# Nanobody variants against an Aegilops tauschii PUM-HD protein

The target was a PUM-HD domain-containing protein from Aegilops tauschii subsp. strangulata.

Target sequence: KRKPNYNLEKELAVLWEKMRCRDVNKENRSKLVTEALRKMDGKYFEIAGSHVTARVLQTCVKWCSQPERDAVFVALQPHLLHLSRKKYAVFLVKKLIKLATKKQLALFISSLHGHVASLLRHTIGAAG

Starting nanobody, numbered sequentially like the target: QVQLVESGGGLVQVGGSLRLSCVVSGSDMSENDLGWYRQAPGKRREMVADIDDDYDPYYAGSVKGRFTISRDNAKKTSYLQMNNVKPEDTGVYYCRLDGDPEYWGQGTQVTVSS

Predicted complex (target, then binder):
């Protein structure tokens, strides 16, 4: 059976491929990112566990404006621990931590009950 | 200067296996997503697989379960293991390093024969 957000996920996959095309310039990429975030507005938690949506969101928060990134952080902050334990959403949580402001990081530390260091271990790349 | 060089293409029988390699020079790719794309004659270039800087792989539906992308940051290399290949897998395979700007290799031909 089709998932509740099947059509939205298909639309997001199309946008994700467009923003990653060889010929897209910075300005058009930003418009695609904004459109993708707009389509997800109000639904971030519902869809963040899907593999395609988690990858689309990671790409979007990397390339979006700071106000757009802040909106995603606000929407997902109450759910970070739950998402950090999901097969695909954990990678979105890691990306959000890497991109967090100092204030946002403090909130994430509280929300994740001190597990931030373990989530960051592989992304900081410290040599043994 | 960043360069990406693919290798490992060639002729492979339907149901067979092939391993592609992409060597990156001139960049520390440890913070970049790495991808494999393909282009068949008369078709647009399409994503096959992608692996992010946290080693999370993502696959196009047409190759999921058959292909495996991996990376070795110490060797600055990305790999695409192609198993159980089908005729529709024929095309030129390109390695991509994401970023601003992104970089592409020149491609390696894969031809699947019956």

All structures and binding outcomes here were predicted by computer, and none was measured.

## CDR3 and the centre of CDR2

The first trial made Asp100→Tyr in the binder's CDR3, where the aspartate formed a salt bridge with target Lys26. The variant was predicted to perform on a par with the starting design, which remained the current lead. Tyrosine lay against target Lys26 and Arg29, perhaps offsetting the lost charge pair.

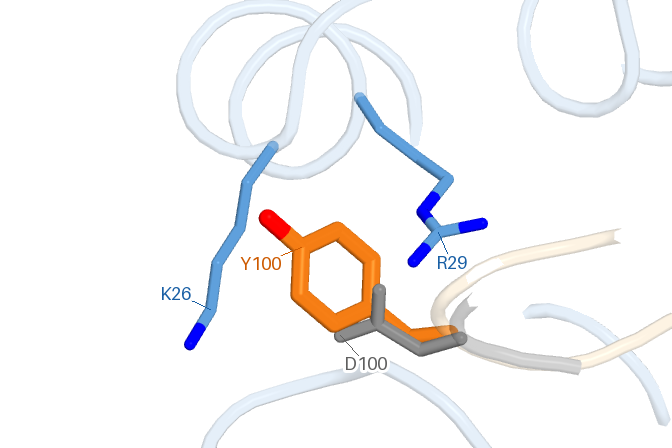
Asp100→Tyr beside target Lys26 and Arg29, with the old side chain gray, the new one orange and target residues blue. Each close-up shows one of several predicted models, with close polar atoms joined by dashes; a bond that most other predictions lack is treated as absent in the text.

Asp52→Asn altered a CDR2 residue that only grazed target Arg55 and Gln58. Predicted engagement improved greatly, and this became the current lead. Asparagine packed against Arg55 and hydrogen-bonded to Gln58. A neutral amide, able to donate as well as accept hydrogen bonds, probably suited this spot better than a carboxylate.

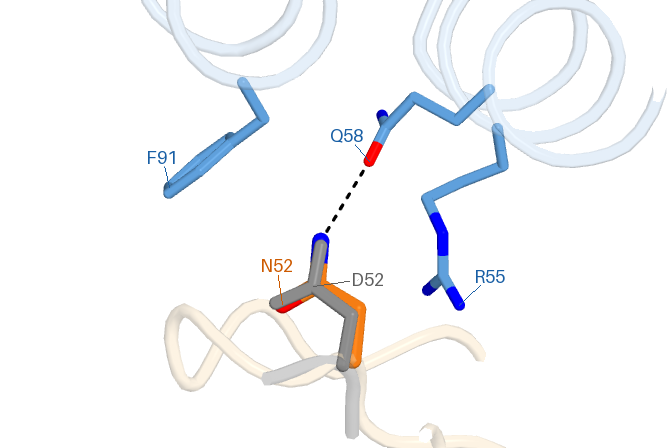
Asp52→Asn with target Arg55, Gln58 and Phe91.

Asn52→Ser was next combined with Asp56→Phe and Tyr58→Phe. Asp56 had contacted target His51, Arg55 and Phe91, while Tyr58 rested on target Trp16, His51, Val52 and Arg55. Modelled binding was sharply reduced. The pose shifted, and although Phe56 reached further across the target and Phe58 kept the tyrosine's partners, hydrogen bonds to target Gln58 and His51 disappeared. Their loss plausibly contributed.

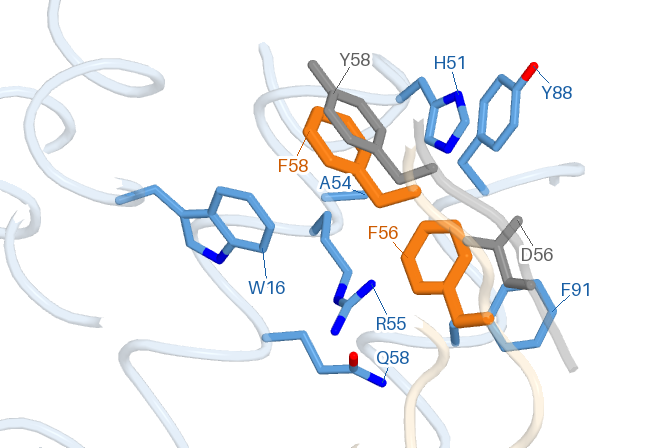
Asp56→Phe and Tyr58→Phe near target Trp16, His51, Arg55, Tyr88 and Phe91.

Asp98→Phe replaced a CDR3 residue salt-bridged to target Lys62. The resulting interface was predicted to bind worse. The ring settled against target Arg20, which apparently did not repay the lost salt bridge in this background.

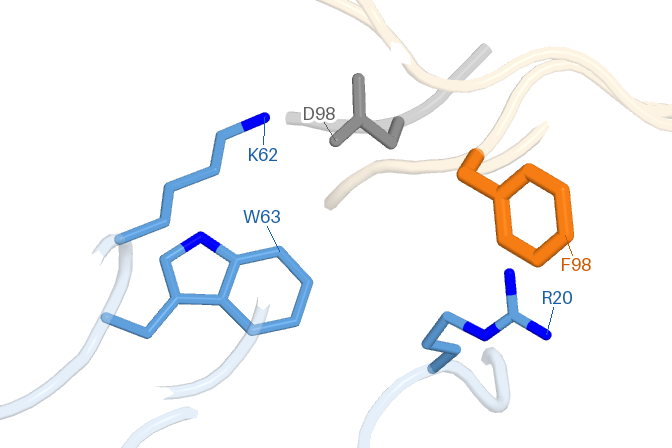
Asp98→Phe with target Arg20, Lys62 and Trp63.

## CDR1 and the surface around target Trp16 and Arg55

The next trial joined Asn32→Asp, Tyr58→Leu and Asp98→Phe. Asn32 had no stable contact, Tyr58 lay on the target's Trp16 patch, and Asp98 paired with target Lys62. Predicted binding improved, and all three changes entered the current lead. In a shifted pose, Asp32 formed a salt bridge with target Arg22, Leu58 retained target Trp16, His51 and Val52, and Phe98 met target Arg20. Binder Asp33 and Asp53 also gained salt bridges, to Arg20 and Lys62 respectively. Because Phe98 alone had been unfavorable, the gain presumably required one or both accompanying changes.

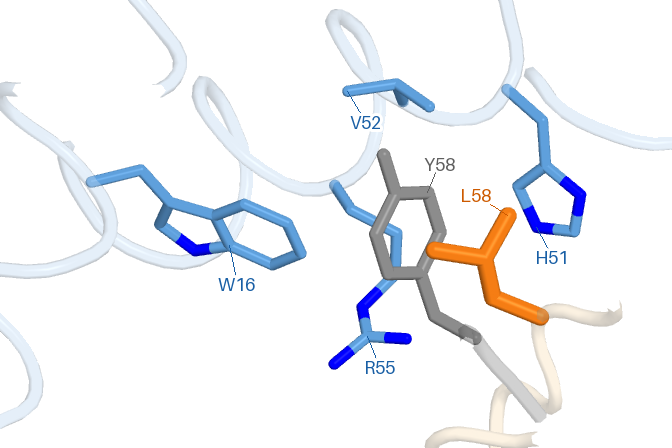
Tyr58→Leu with target Trp16, His51, Val52 and Arg55.

Asn52→Met replaced the amide bonded to target Gln58. This form was predicted to perform far worse than the current lead. Methionine touched target Arg55 and Gln58 without a hydrogen bond, and binder Asp33 lost its salt bridge to Arg55. Packing alone seemed insufficient here.

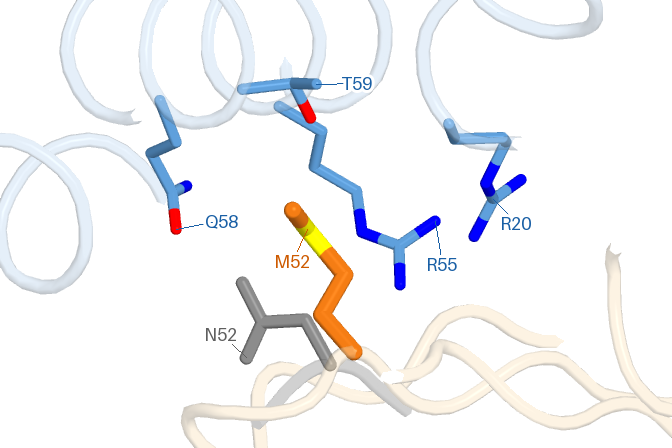
Asn52→Met among target Arg20, Arg55, Gln58 and Thr59.

Leu58→Ser, Gly99→Lys and Pro101→Gln were tested together. The leucine covered target Trp16, His51 and Val52, whereas the two CDR3 residues only brushed the target's Cys21–Asp23 loop. Computed engagement fell steeply. Ser58 touched only target Arg55, and neither new CDR3 residue made substantial contact. Uncovering the nonpolar patch was a likely cost, though it was not tested separately.

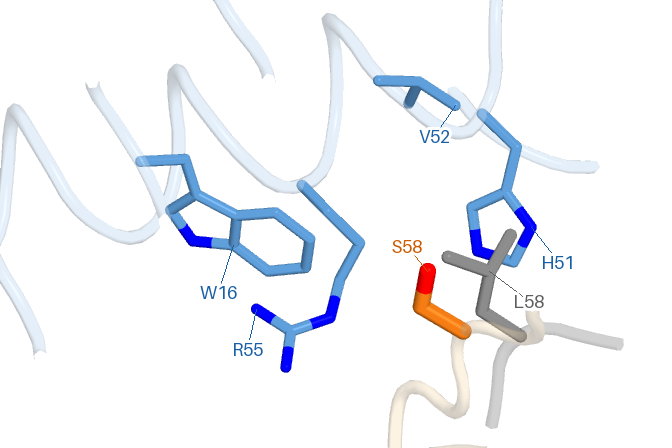
Leu58→Ser with target Trp16, His51, Val52 and Arg55.

Another trial combined Glu31→Trp, Ile51→Asp and Asp53→Gln. Glu31 had a backbone hydrogen bond with target Lys62, Ile51 skimmed target Arg55, and Asp53 paired with target Lys62 and Lys95. Binding was expected to be much reduced. No reliable pose emerged, so contacts could not explain the result. Removing the Asp53 charge or disturbing the fold at position 51, which usually faces inward, might have contributed.

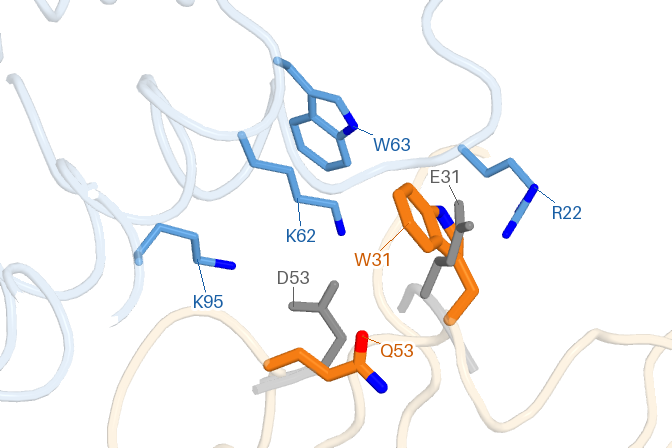
Glu31→Trp and Asp53→Gln, overlaid on the earlier design's pose, with target Arg22, Lys62, Trp63 and Lys95.

Asn52→Thr placed a short, branched side chain where asparagine engaged target Arg55 and Gln58. The modelled interface bound far worse. Threonine kept only the Arg55 contact, and the pose moved, breaking the salt bridges from binder Asp32 to target Arg22 and from binder Asp33 to target Arg20. Its hydroxyl probably could not reproduce the amide's reach to Gln58.

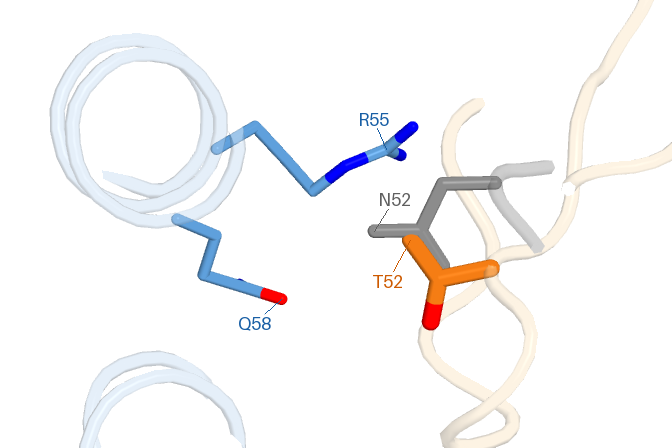
Asn52→Thr with target Arg55 and Gln58.

## The target's His51–Phe91 face and the flanking loops

Asp56→Met was paired with Leu58→Phe. Asp56 now hydrogen-bonded to target His51 and Gln58, and Leu58 occupied the Trp16 patch. Predicted binding weakened greatly. Methionine exchanged those bonds for wider packing that included target Ala54 and Tyr88, while Phe58 added target Arg55. The extra contact apparently did not compensate, but neither change could be singled out.

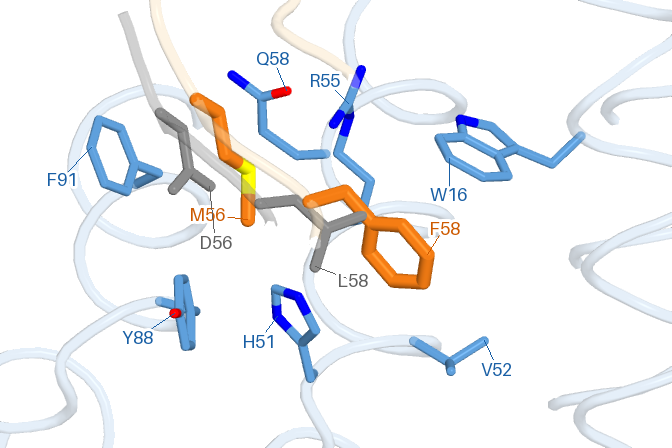
Asp56→Met and Leu58→Phe near target Trp16, His51, Arg55, Gln58 and Phe91.

Asp56→Met was then tried with Asp100→Glu and Pro101→Arg. Asp56 held the same hydrogen bonds, while Asp100 and Pro101 sat near target Asp23. This form was predicted to perform worse than the current lead. Met56 again spread toward target Tyr88, and neither new CDR3 residue found a steady partner. The pose shifted, and salt bridges to target Arg22 and Glu17 were lost, possibly because replacing proline reshaped the loop.

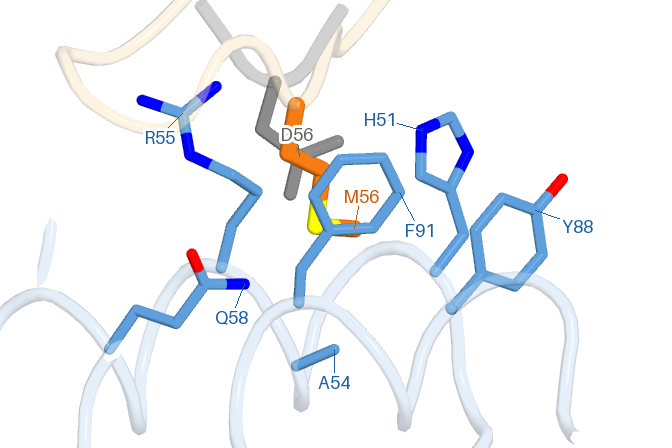
Asp56→Met with target His51, Ala54, Arg55, Gln58, Tyr88 and Phe91.

Glu31→Tyr and Glu102→Ser altered one residue with a backbone hydrogen bond to target Lys62 and another with no lasting contact. Predicted engagement improved, making this the current lead. Tyr31 kept the bond and Ser102 remained unengaged, so their own contacts did not explain the gain. Elsewhere, binder Asp28 and Leu97 reached target Arg22, and binder Asp100 met target Cys21, suggesting better seating of the loops.

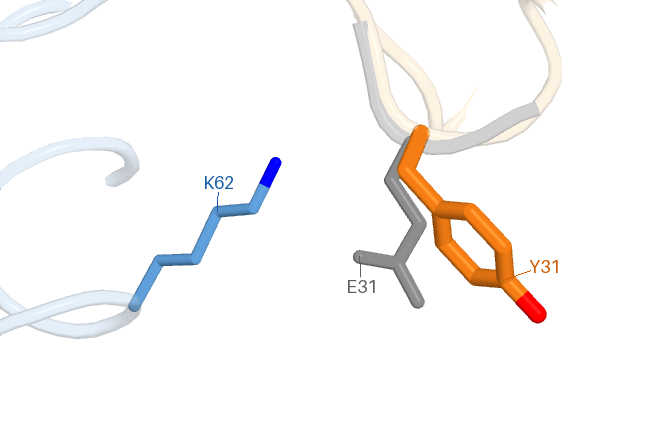
Glu31→Tyr beside target Lys62.

Asn52→Ser, Asp56→Phe and Leu58→Phe together replaced both CDR2 side chains bonded to target Gln58 and the leucine on target Trp16. Modelled binding was strongly reduced. Ser52 made only marginal contact, Phe56 packed broadly without side-chain hydrogen bonds, and Phe58 missed Trp16. As before, added aromatic surface seemed a poor substitute for the polar network.

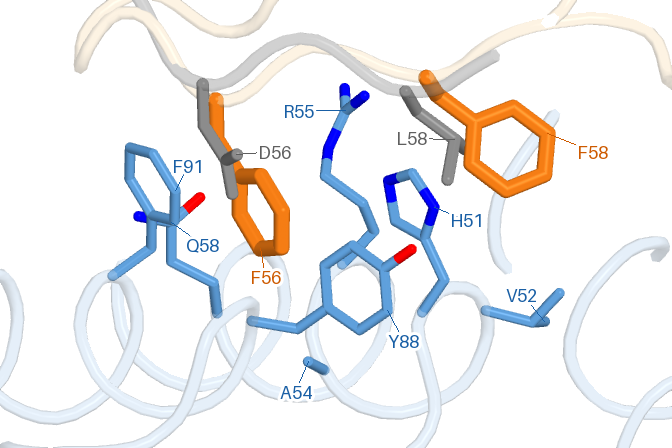
Asp56→Phe and Leu58→Phe near target His51, Val52, Arg55, Gln58, Tyr88 and Phe91.

Asp54→Glu, Tyr55→Gly and Asp56→Met changed consecutive CDR2 residues. Asp54 paired with target Lys95, Tyr55 grazed target Phe91, and Asp56 bonded to target His51 and Gln58. The interface was predicted to bind about as well, and the current lead was retained. Glu54 reached both target Lys95 and Lys98, binder Asp53 regained Lys95, and Gly55 stayed peripheral. These salt bridges may have balanced the hydrogen bonds lost with Met56.

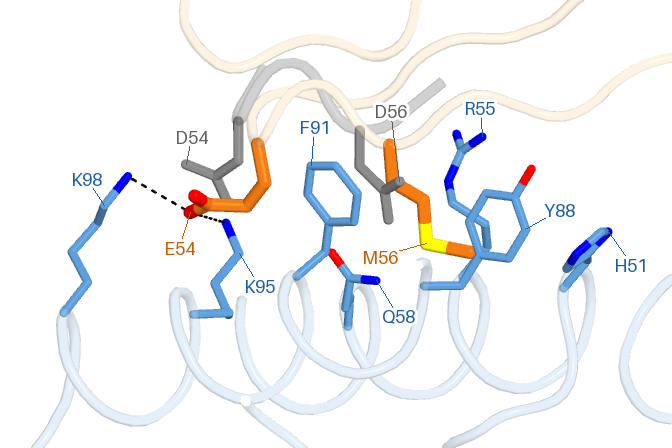
Asp54→Glu and Asp56→Met near target His51, Arg55, Phe91, Lys95 and Lys98.

Leu58→Asn put a polar side chain of similar size against target Trp16, His51 and Val52. Predicted binding weakened. Asparagine retained only His51, and binder Asp33 and Asn52 lost contacts with target Arg55. The patch probably needed nonpolar cover, which may also have steadied neighboring interactions.

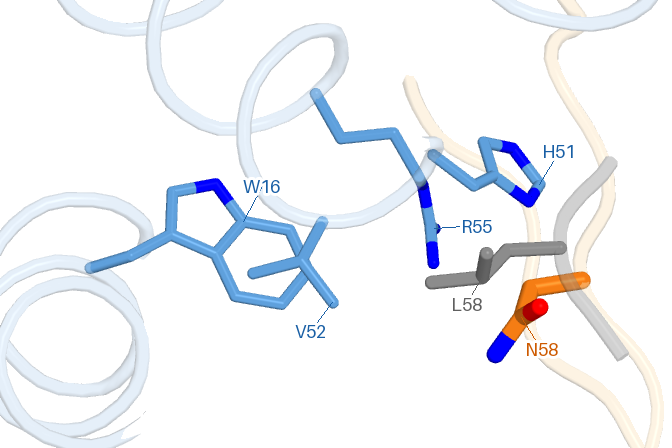
Leu58→Asn with target Trp16, His51, Val52 and Arg55.

## The resulting interface

The best design carried Glu31→Tyr, Asn32→Asp, Asp52→Asn, Tyr58→Leu, Asp98→Phe and Glu102→Ser. It was predicted to bind far better than the starting nanobody, with a confidently modelled interface.

Final sequence: QVQLVESGGGLVQVGGSLRLSCVVSGSDMSYDDLGWYRQAPGKRREMVADINDDYDPLYAGSVKGRFTISRDNAKKTSYLQMNNVKPEDTGVYYCRLFGDPSYWGQGTQVTVSS

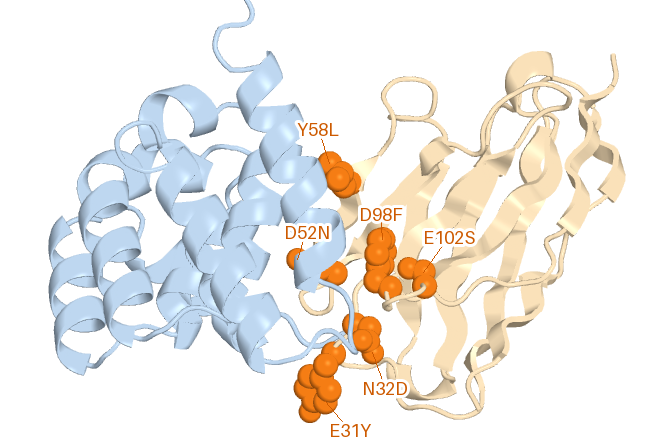
The final complex, with the target pale blue, the binder pale orange and side chains differing from the start shown as orange spheres.

The predictions favored an acidic binder surface facing this basic target. Binder Asp32, Asp33, Asp50, Asp53 and Asp54 paired with target Arg20, Arg22, Arg55, Lys62 and Lys95. The clearest preference was for asparagine at binder position 52, packed against target Arg55 and hydrogen-bonded to Gln58. Binder position 58 was best served by a nonpolar side chain such as leucine over target Trp16, His51 and Val52. Binder Asp56 supplied hydrogen bonds to target His51 and Gln58, although methionine was tolerated in one combination. Binder Phe98, lying on target Arg20, was accommodated only alongside other changes.

The predictions argued against aspartate, methionine or threonine at binder position 52 and small polar residues at position 58. They also disfavored combinations that traded CDR2 hydrogen bonds for bulky nonpolar contacts at both 56 and 58.